The target is a DUF4164 family protein from the Rhizobium/Agrobacterium group, and the sequence used here may be just one domain of it. Its site lies on helices, where aspartates and glutamates are interspersed with small patches of alanine and other nonpolar residues.

Target: MADEDKDLLDALVRKRVSLVSTVSALTAKALKLAQAISGVDMDILRLELEISRNAPSTQLVQELHESQENAARMRAAHDDCLEEIAAAEEEVADVDRQIAVARQD

Starting antibody Fv: VH: QVQLQESGPGLVKPSETLSLTCTVSGSSLSRLGVHWVRQPPGKGLEGLGVIWGSGITRYNSALMSRVTISKDNSKSQVSLKMSSLTAADTAVYYCARLRRRSSDSVWGQGTTVTVSS VL: DIQMTQSPSSLSASLGDRVTISCSASQGVNNYLNWYQQKPDGTVKLLIYYASNRYSGVPSRFSGSGSGTDYTLTISSLQPEDIATYYCQQTNSYPYTFGGGTKLEIK

Structure prediction before any mutation:
């Protein structure tokens, strides 16, 4: 009985450590994506200003389109990270509830 | 463009284990989450669970004792296993990319599973 | 779990009618609310994401609105191809849960 409770608590604590590590890694990835998106957004603004101030060329329009597609891909990846972070944080909360129950019993 | 396709047996017996596969193309499984959703005949949609890019799984609490979702990133495959089948598990089973906020949600075409003797 | 209540469960309307479908959540979902169309052949497609954003290629007659617990899908002028069952889904927190569906038929 006591060994089974200790084994359960030990497993829950190990799971919690793994989840927190995953949250940390995903948060770092989300930050890198946000920085990359900011850079591409600045490129888009520059291209839009060049087109508005000058006669548009096929090259400038193509560069703008490619940059816009790149930003869209990065935003989707950033949203993936945020969704997974939310899921992992919910799982940490569930694990914390289970740890609290195991310690009361 | 991400595409998903379900495969597996159409007919299974009660008490057995259902094993379905979702094959994903157009993106890496290490980067995206895949959900399983079912629809019993004449009823609505019921989420079964999700596996995320990192391998974290979440399950519908009503079914979590019977459902396991796993993946093989190298094969681009997500597996659903559901044990202790009954006639109530007869449904169309979908795999889907369900997005919290973004517009790129995609559904597989669904596969019909009948649980019968 | 967040329960989603959808009304009406079925609806019959004439071509050109304005159709409104309601979705109510058991707690606030912060606009994390999607609308899906399921055609009679079982094909499911996204119509509206994040409460009010129309998915690419979705006709402008479809619109979503609402906040908090109460959300609405509106079809401004019903067309023959709109025969389908419509589902709301909250994505505020897992499990992502669906409304019971609204079966739309044309008179």
């Amino acid at each position: 009985m006591a060994d089974e409770d200790k084994d359960l608590l030990d497993a829950l604590v190990r799971k919690r450590v793994s989840l927190v590590s995953t949250v940390s890694a995903l948060t770092a990835k989300a930050l890198k994506l946000a920085q990359a998106i900011s850079g591409v957004d600045m490129d888009i603004l520059r291209l839009e200003l060049e087109i508005s101030r000058n006669a548009p060329s096929t090259q400038l329009v193509q560069e703008l389109h490619e940059s816009q597609e790149n930003a869209a891909r990065m935003r989707a990846a950033h949203d993936d990270c945020l969704e997974e972070i939310a899921a992992a944080e919910e799982e940490v909360a569930d694990v914390d509830r289970q740890i609290a129950v195991a310690r009361q019993d | 463009q991400v595409q998903l396709q379900e495969s597996g047996p159409g007919l299974v017996k009660p008490s057995e284990t259902l094993s379905l596969t979702c094959t994903v193309s157009g993106s890496s499984l290490s980067r995206l989450g895949v959900h399983w959703v079912r629809q019993p005949p004449g009823k609505g949609l019921e989420g079964l669970g999700v596996i995320w890019g990192s391998g974290i799984t979440r399950y519908n609490s009503a079914l979590m004792s019977r459902v396991t979702i796993s993946k093989d990133n190298s094969k681009s495959q997500v597996s659903l296993k559901m044990s202790s089948l009954t006639a109530a598990d007869t449904a169309v089973y979908y795999c889907a990319r369900l997005r919290r906020r973004s517009s790129d949600s995609v559904w597989g075409q669904g596969t019909t599973v009948t649980v019968s003797s | 779990d967040i329960q989603m209540t959808q009304s009406p469960s079925s609806l019959s309307a004439s071509l050109g009618d304005r159709v409104t479908i309601s979705c109510s959540a058991s707690q606030g979902v912060n606009n994390y609310l999607n609308w899906y169309q399921q055609k009679p052949d079982g094909t499911v497609k996204l119509l509206i994401y994040y409460a009010s954003n129309r998915y690419s290629g979705v006709p402008s007659r479809f619109s979503g609105s609402g906040s908090g617990t109460d959300y609405t899908l509106t079809i401004s002028s019903l067309q023959p191809e709109d025969i389908a069952t419509y589902y709301c889904q909250q994505t505020n927190s897992y499990p992502y849960t669906f409304g019971g569906g609204t079966k739309l038929e044309i008179k």

All structures and effects on binding here are computed estimates, and none has been checked by experiment. Numbering is sequential along each chain. Antibody residues are marked VH or VL, and unmarked residues belong to the target. Each step mutates the template, the best design so far.

At the start, VH R97 and VH R99 form salt bridges with D80, VH R99 also with E83, and VH R58 with E90. VH S54 hydrogen bonds to E84, VH W52 lies against E83, E84 and A87, and VH I56 against L19 and A88.

## Step 1: VH 53 and 99

What happens with VH G53→P in CDR-H2 and VH R99→S in CDR-H3?

Prediction: Affinity is essentially unchanged, and the template stays. Serine rests against A76, giving up arginine's hydrogen bond to that backbone and its salt bridges with D80 and E83. Proline, like glycine, only grazes E84. The pose shifts and VH W52 reaches D80, which may offset some of the loss.

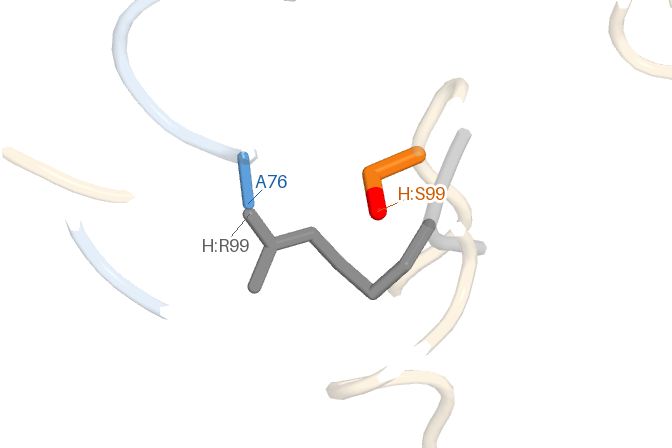
VH R99→S near A76, with the old binder laid onto the new pose, the old side chain gray, the new one orange and target residues blue. These views use one predicted model apiece and draw its polar contacts as dashes; only those that persist from model to model count as bonds in the text.

## Step 2: VH 101 and VL 93

How does the design fare with VH R101→H and VL S93→F, one in each CDR3?

Prediction: A large predicted loss, so neither is kept. VH R101 only brushes E83 and VL S93 has no steady contact. The mutant cannot be placed with confidence, and those marginal contacts do not explain why.

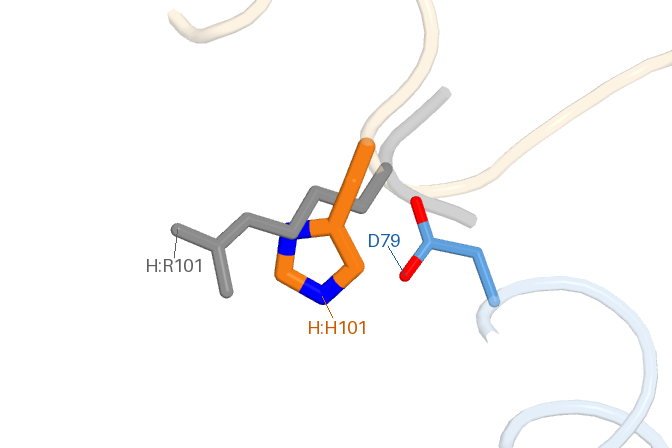
VH R101→H, shown with D79.

## Step 3: VH 56 and VL 94

What follows from VH I56→R in CDR-H2 and VL Y94→R in CDR-L3?

Prediction: The pair is expected to hurt badly and is dropped. No reliable pose emerges. VL Y94 had been just touching E90, while VH I56 covered L19 and A88. A charged group may suit that nonpolar patch poorly, even on an acidic target.

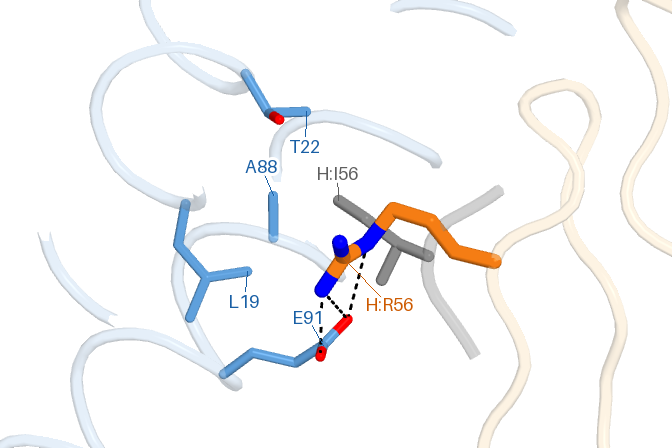
VH I56→R among L19, T22, A88 and E91.

## Step 4: VH 31, 58 and 99

What do VH R31→W, VH R58→H and VH R99→K, spread over the heavy-chain loops, do together?

Prediction: Predicted affinity decreases, and the template stands. The new pose is uncertain. Lysine keeps a positive charge where VH R99 met D80 and E83, but tryptophan removes one at the fringe of D80. Histidine, shorter and mostly neutral, probably cannot replace the VH R58 bridge to E90.

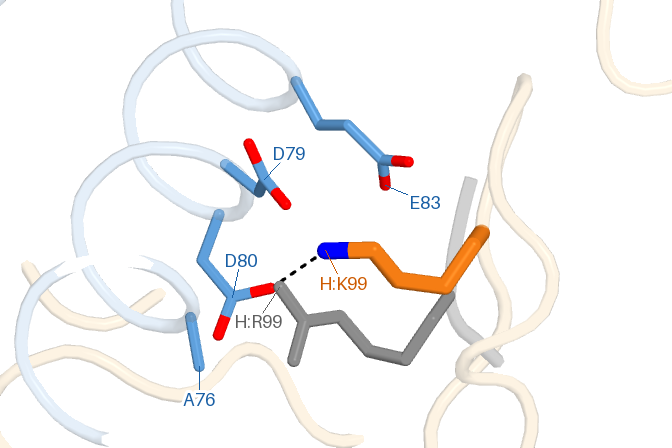
VH R99→K with A76, D79, D80 and E83.

## Step 5: VH 58 and VL 93

And if VH R58→H is paired with VL S93→T?

Prediction: Predicted affinity falls sharply, and both are discarded. Again the model settles on no trustworthy pose. Since VL S93 has no steady contact, losing arginine's salt bridge with E90 is the more obvious suspect, though the pair cannot be separated.

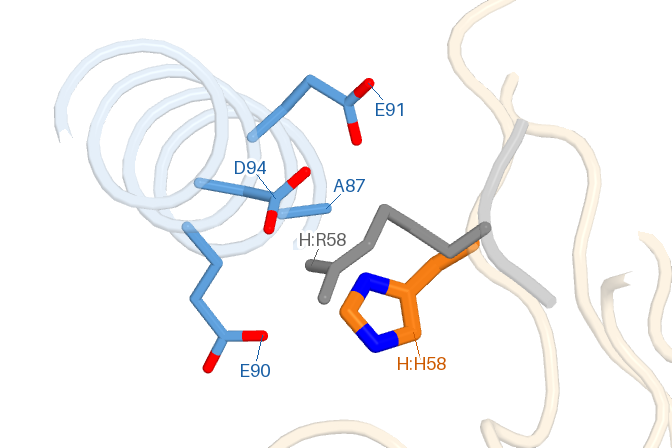
VH R58→H with A87, E90, E91 and D94.

## Step 6: VH 53 and 104

What is the effect of VH G53→R with VH D104→E in CDR-H3?

Prediction: A large loss is predicted, leaving the template as it is. The pose is unresolved. VH G53 sits at the edge of E84, where a long side chain might disturb the loop. VH D104 makes no steady contact, so any effect there may be indirect.

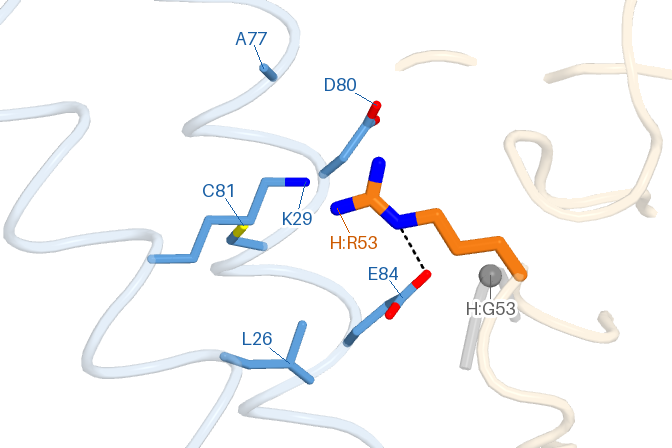
VH G53→R with L26, K29, A77, D80, C81 and E84.

## Step 7: VH 31, 56 and 101

Where do VH R31→N, VH I56→L and VH R101→S take the design?

Prediction: A predicted gain, and all three enter the template. Arginine at VH 31 only skimmed D80, whereas asparagine hydrogen bonds to K29 and rests on A77. A neutral amide plausibly suits a neighboring lysine better than another positive charge. Leucine covers A87 and A88 in place of L19 and A88, and VH 101 remains peripheral to E83.

Elsewhere, the backbones of VH S30 and VH G53 gain hydrogen bonds to K29 and E84 respectively, and VH R99 adds a salt bridge with D79. The credit belongs to the group.

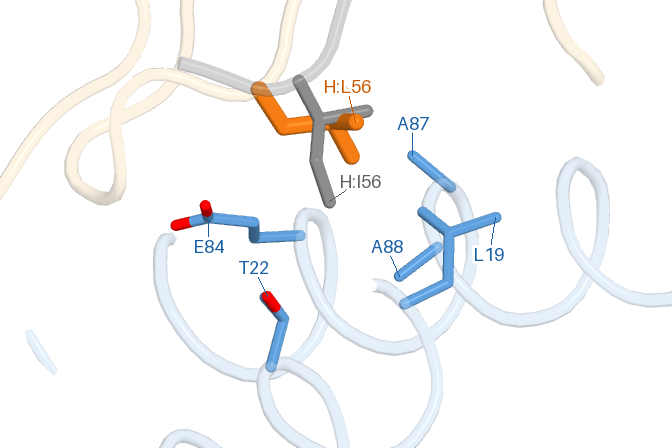
VH I56→L with L19, T22, E84, A87 and A88.

## Step 8: VH 31 and 58

How do VH N31→L and VH R58→Y compare with this template?

Prediction: They are expected to hurt and are not retained. Leucine stays against A77 but cannot hydrogen bond to K29. Uncharged tyrosine loses arginine's salt bridges with E90 and E91, and VH L56 leaves A87. New contacts from VL Y94 to A87 and E90 apparently do not compensate.

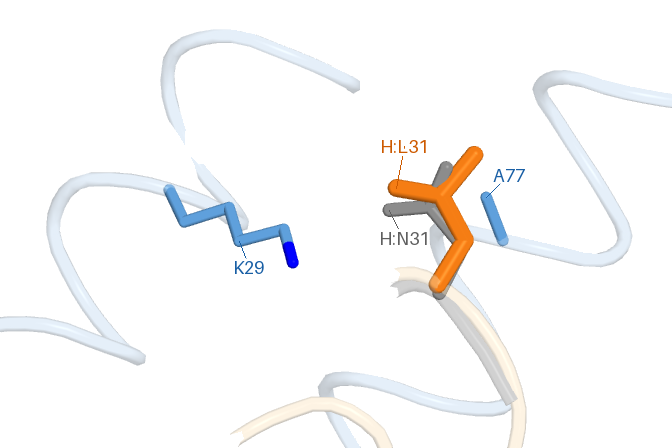
VH N31→L beside K29 and A77.

## Step 9: VH 33 and 99

What comes of VH G33→S in CDR-H1 together with VH R99→G?

Prediction: No appreciable change is expected, so the template remains. Glycine abandons A76, D79, D80 and E83, while VH G53 and VH R100 lose their backbone hydrogen bonds. In exchange, VH S33 bonds to D80 through its side chain and backbone, and VL Y96 bonds to E83. Neutral donors seem able to serve these carboxylates too.

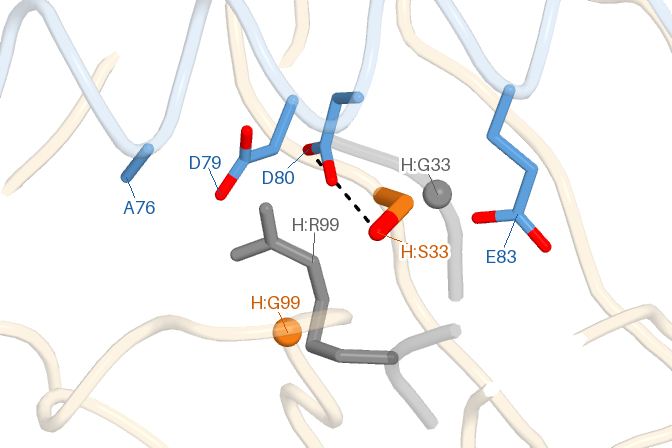
VH R99→G and VH G33→S with A76, D79, D80 and E83.

## Step 10: VH 33 and VL 94

What about VH G33→N combined with VL Y94→D?

Prediction: Predicted affinity drops steeply, and the pair is set aside. With no dependable pose, the causes are conjecture. Aspartate puts a negative charge where tyrosine brushed E90, inviting repulsion. Asparagine may also crowd the space by D80 that accommodates glycine or serine.

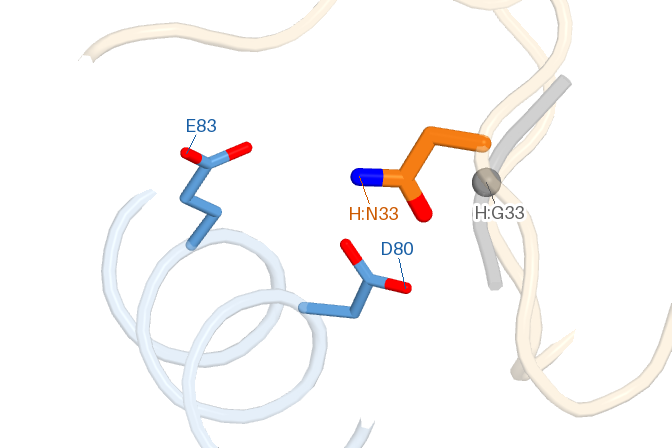
VH G33→N near D80 and E83.

## Step 11: VH 31 and VL 94

Does anything change with VH N31→I and VL Y94→F?

Prediction: Predicted affinity holds about level, and the template is unchanged. Isoleucine trades the K29 hydrogen bond for packing against D80 as well as A77. Phenylalanine skims E90 as tyrosine does. Neither that hydrogen bond nor the tyrosine hydroxyl appears essential, which points toward VH R58→Y as the likelier problem in step 8.

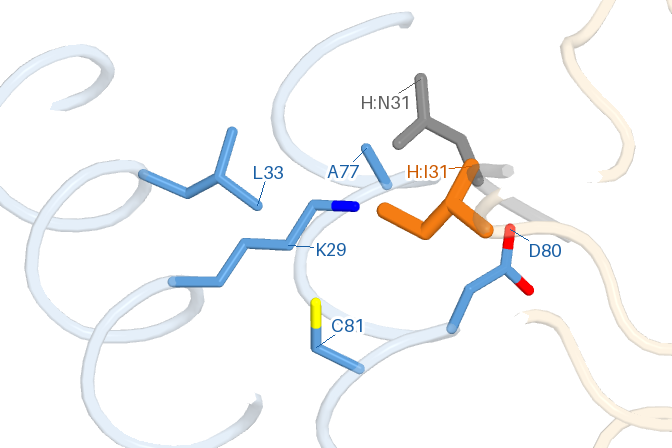
VH N31→I with K29, L33, A77, D80 and C81.

## Step 12: VH 53 and 97

How does the interface respond to VH G53→K and VH R97→H?

Prediction: A predicted loss, and neither is carried forward. Lysine forms a salt bridge with E84 in place of glycine's backbone bond, but histidine lets go of D80. The pose shifts, so VH S30 and VH N31 lose K29 and VH R58 loses E91. Although CDR-H3 picks up contacts with D79 and A76, the rearrangement seems to cost more than it brings.

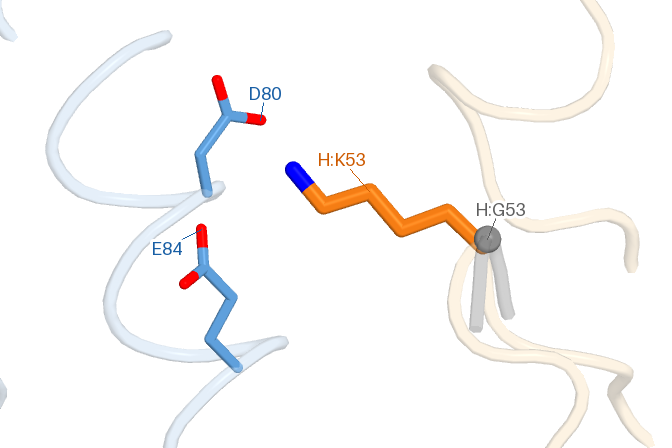
VH G53→K with D80 and E84, the old binder laid onto the new pose.

## Step 13: VH 54 and VL 93

What results from VH S54→V in CDR-H2 and VL S93→A?

Prediction: Affinity is predicted to decrease, so the template stays. Valine keeps the backbone bond to E84 and nestles against T22 and L26, but lacks serine's hydroxyl for the carboxylate. Alanine loses a faint contact with E90, and VL Y96 engages E83 as VH R99 loses its bridge there. The hydroxyl may be worth more than the added packing.

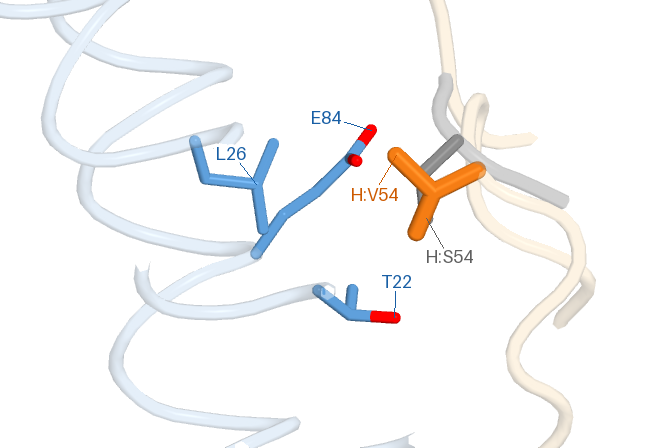
VH S54→V with T22, L26 and E84.

## Step 14: VH 52 and 103

What happens with VH W52→F in CDR-H2 and VH S103→D in CDR-H3?

Prediction: The pair is expected to help and becomes part of the template. Phenylalanine covers E84 and A87 as tryptophan did, and VH 103 has no steady contact either way. VH L56 now reaches E91, and VL Y94 lies on A87 with its backbone bonded to E90, though VH S30 releases K29. The smaller ring may let its neighbors settle closer, but neither mutation is tested alone.

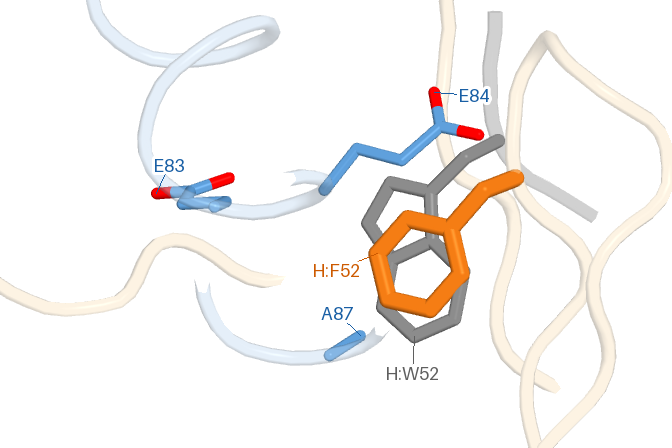
VH W52→F with E83, E84 and A87.

## Step 15: VH 32 and VL 55

How do VH L32→I in CDR-H1 and VL Y55→K in CDR-L2 fare?

Prediction: Predicted affinity increases, and the template takes both. The contacts do not explain this. VH 32 still only grazes D80, VL 55 makes no steady contact, and VH R99 loses its bridge to D79. Longer-range attraction between lysine and the acidic target is one possibility.

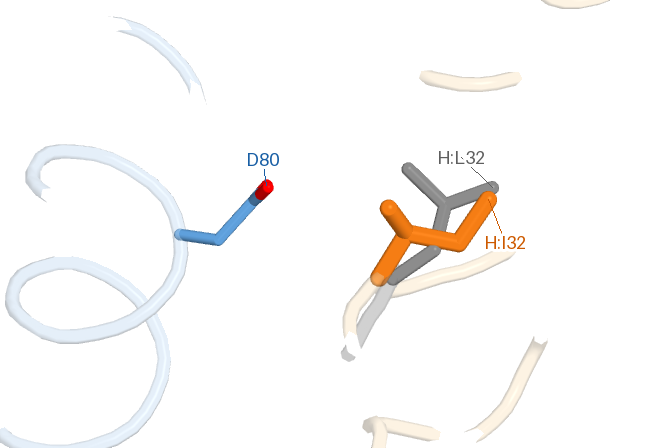
VH L32→I near D80.

## Step 16: VH 53 and VL 94

What is the outcome of VH G53→A with VL Y94→R?

Prediction: They are expected to hurt substantially and are left out. Alanine loses glycine's backbone bond to E84. Arginine bridges to E83, giving up tyrosine's contacts with A87 and E90. The pose shifts, and despite new contacts at A87 and D79, the links from VH N31 to K29, VH R58 to D94 and VH R97 to D80 break. As in step 12, a new salt bridge accompanies the loss of established ones.

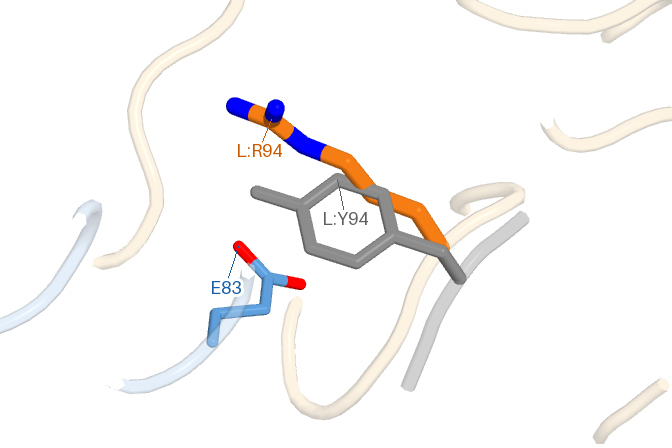
VL Y94→R with E83, the old binder laid onto the new pose.

## Step 17: VH 58, 98 and 99

What do VH R58→G, VH L98→F and VH R99→K do to the template?

Prediction: The predicted loss is large, and none is kept. Glycine erases the salt bridges to E90, E91 and D94, and VH L56 slips off E91. Lysine loses the A76 bond but bridges to D79, D80 and E83, while VH 98 stays marginal to E83. Removing VH R58 therefore looks like the main cost.

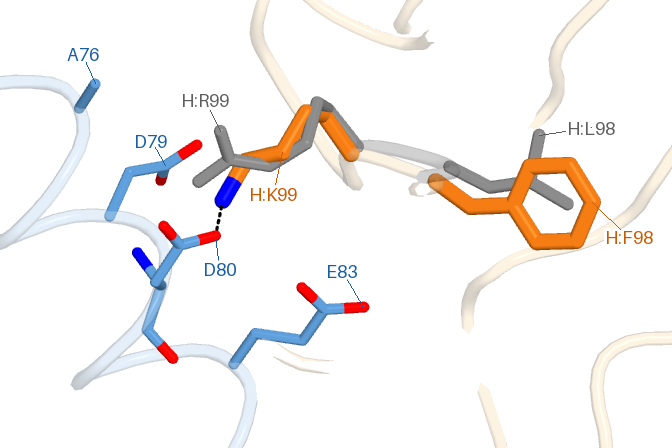
VH R99→K and VH L98→F with A76, D79, D80 and E83.

## Step 18: VH 99 and VL 92 and 93

What follows from VH R99→Y, VL N92→L and VL S93→Y?

Prediction: Predicted affinity decreases, and the template is retained. VH Y99 lies on D79 and D80 and hydrogen bonds to D80, but arginine's salt bridges and A76 bond are gone. VL L92 stays peripheral, VL Y93 presses on E90, and VL Y94 leaves A87. Extra heavy-chain contacts do not make up the difference. Since other replacements of VH R99 were tolerated, the bulkier CDR-L3 may share responsibility.

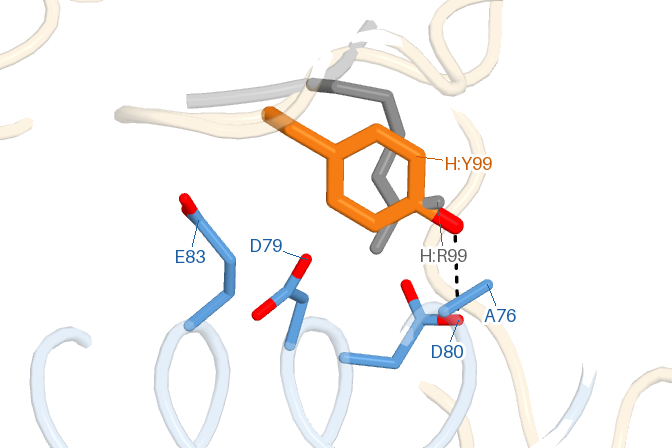
VH R99→Y with A76, D79, D80 and E83.

## What the target wants

The best design carries VH R31→N, VH L32→I, VH W52→F, VH I56→L, VH R101→S, VH S103→D and VL Y55→K. Its modeled interface is confident, and its predicted affinity is far above that of the start.

Final Fv: VH: QVQLQESGPGLVKPSETLSLTCTVSGSSLSNIGVHWVRQPPGKGLEGLGVIFGSGLTRYNSALMSRVTISKDNSKSQVSLKMSSLTAADTAVYYCARLRRSSDDSVWGQGTTVTVSS VL: DIQMTQSPSSLSASLGDRVTISCSASQGVNNYLNWYQQKPDGTVKLLIYYASNRKSGVPSRFSGSGSGTDYTLTISSLQPEDIATYYCQQTNSYPYTFGGGTKLEIK

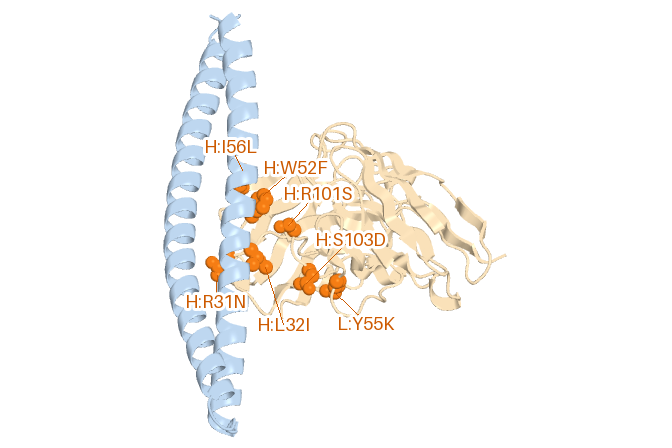
The whole final complex, with the target pale blue, the binder pale orange and side chains that differ from the start as orange spheres.

The predictions favor positive charge in particular places. Arginine at VH 58 spans E90, E91 and D94, and every design replacing it fares worse, though always alongside other mutations. VH R97 holds D80, and the VH R100 backbone bonds to E83. VH R99 engages A76, D80 and E83, but seems replaceable when other contacts compensate.

Around A87 and A88, the models favor nonpolar packing from phenylalanine at VH 52, leucine at VH 56 and an aromatic ring at VL 94. E84 is served by the VH G53 backbone and the small hydroxyl side chain of VH S54. Near K29 and A77, VH 31 accepts asparagine or isoleucine.

The combinations to avoid, by these predictions, are those that remove VH R58 or the VH S54 hydroxyl, put a charge at VH 56 or VL 94, or place a long basic side chain at VH 53. Even on this acidic surface, added positive charge is expected to help only if the surrounding fit survives.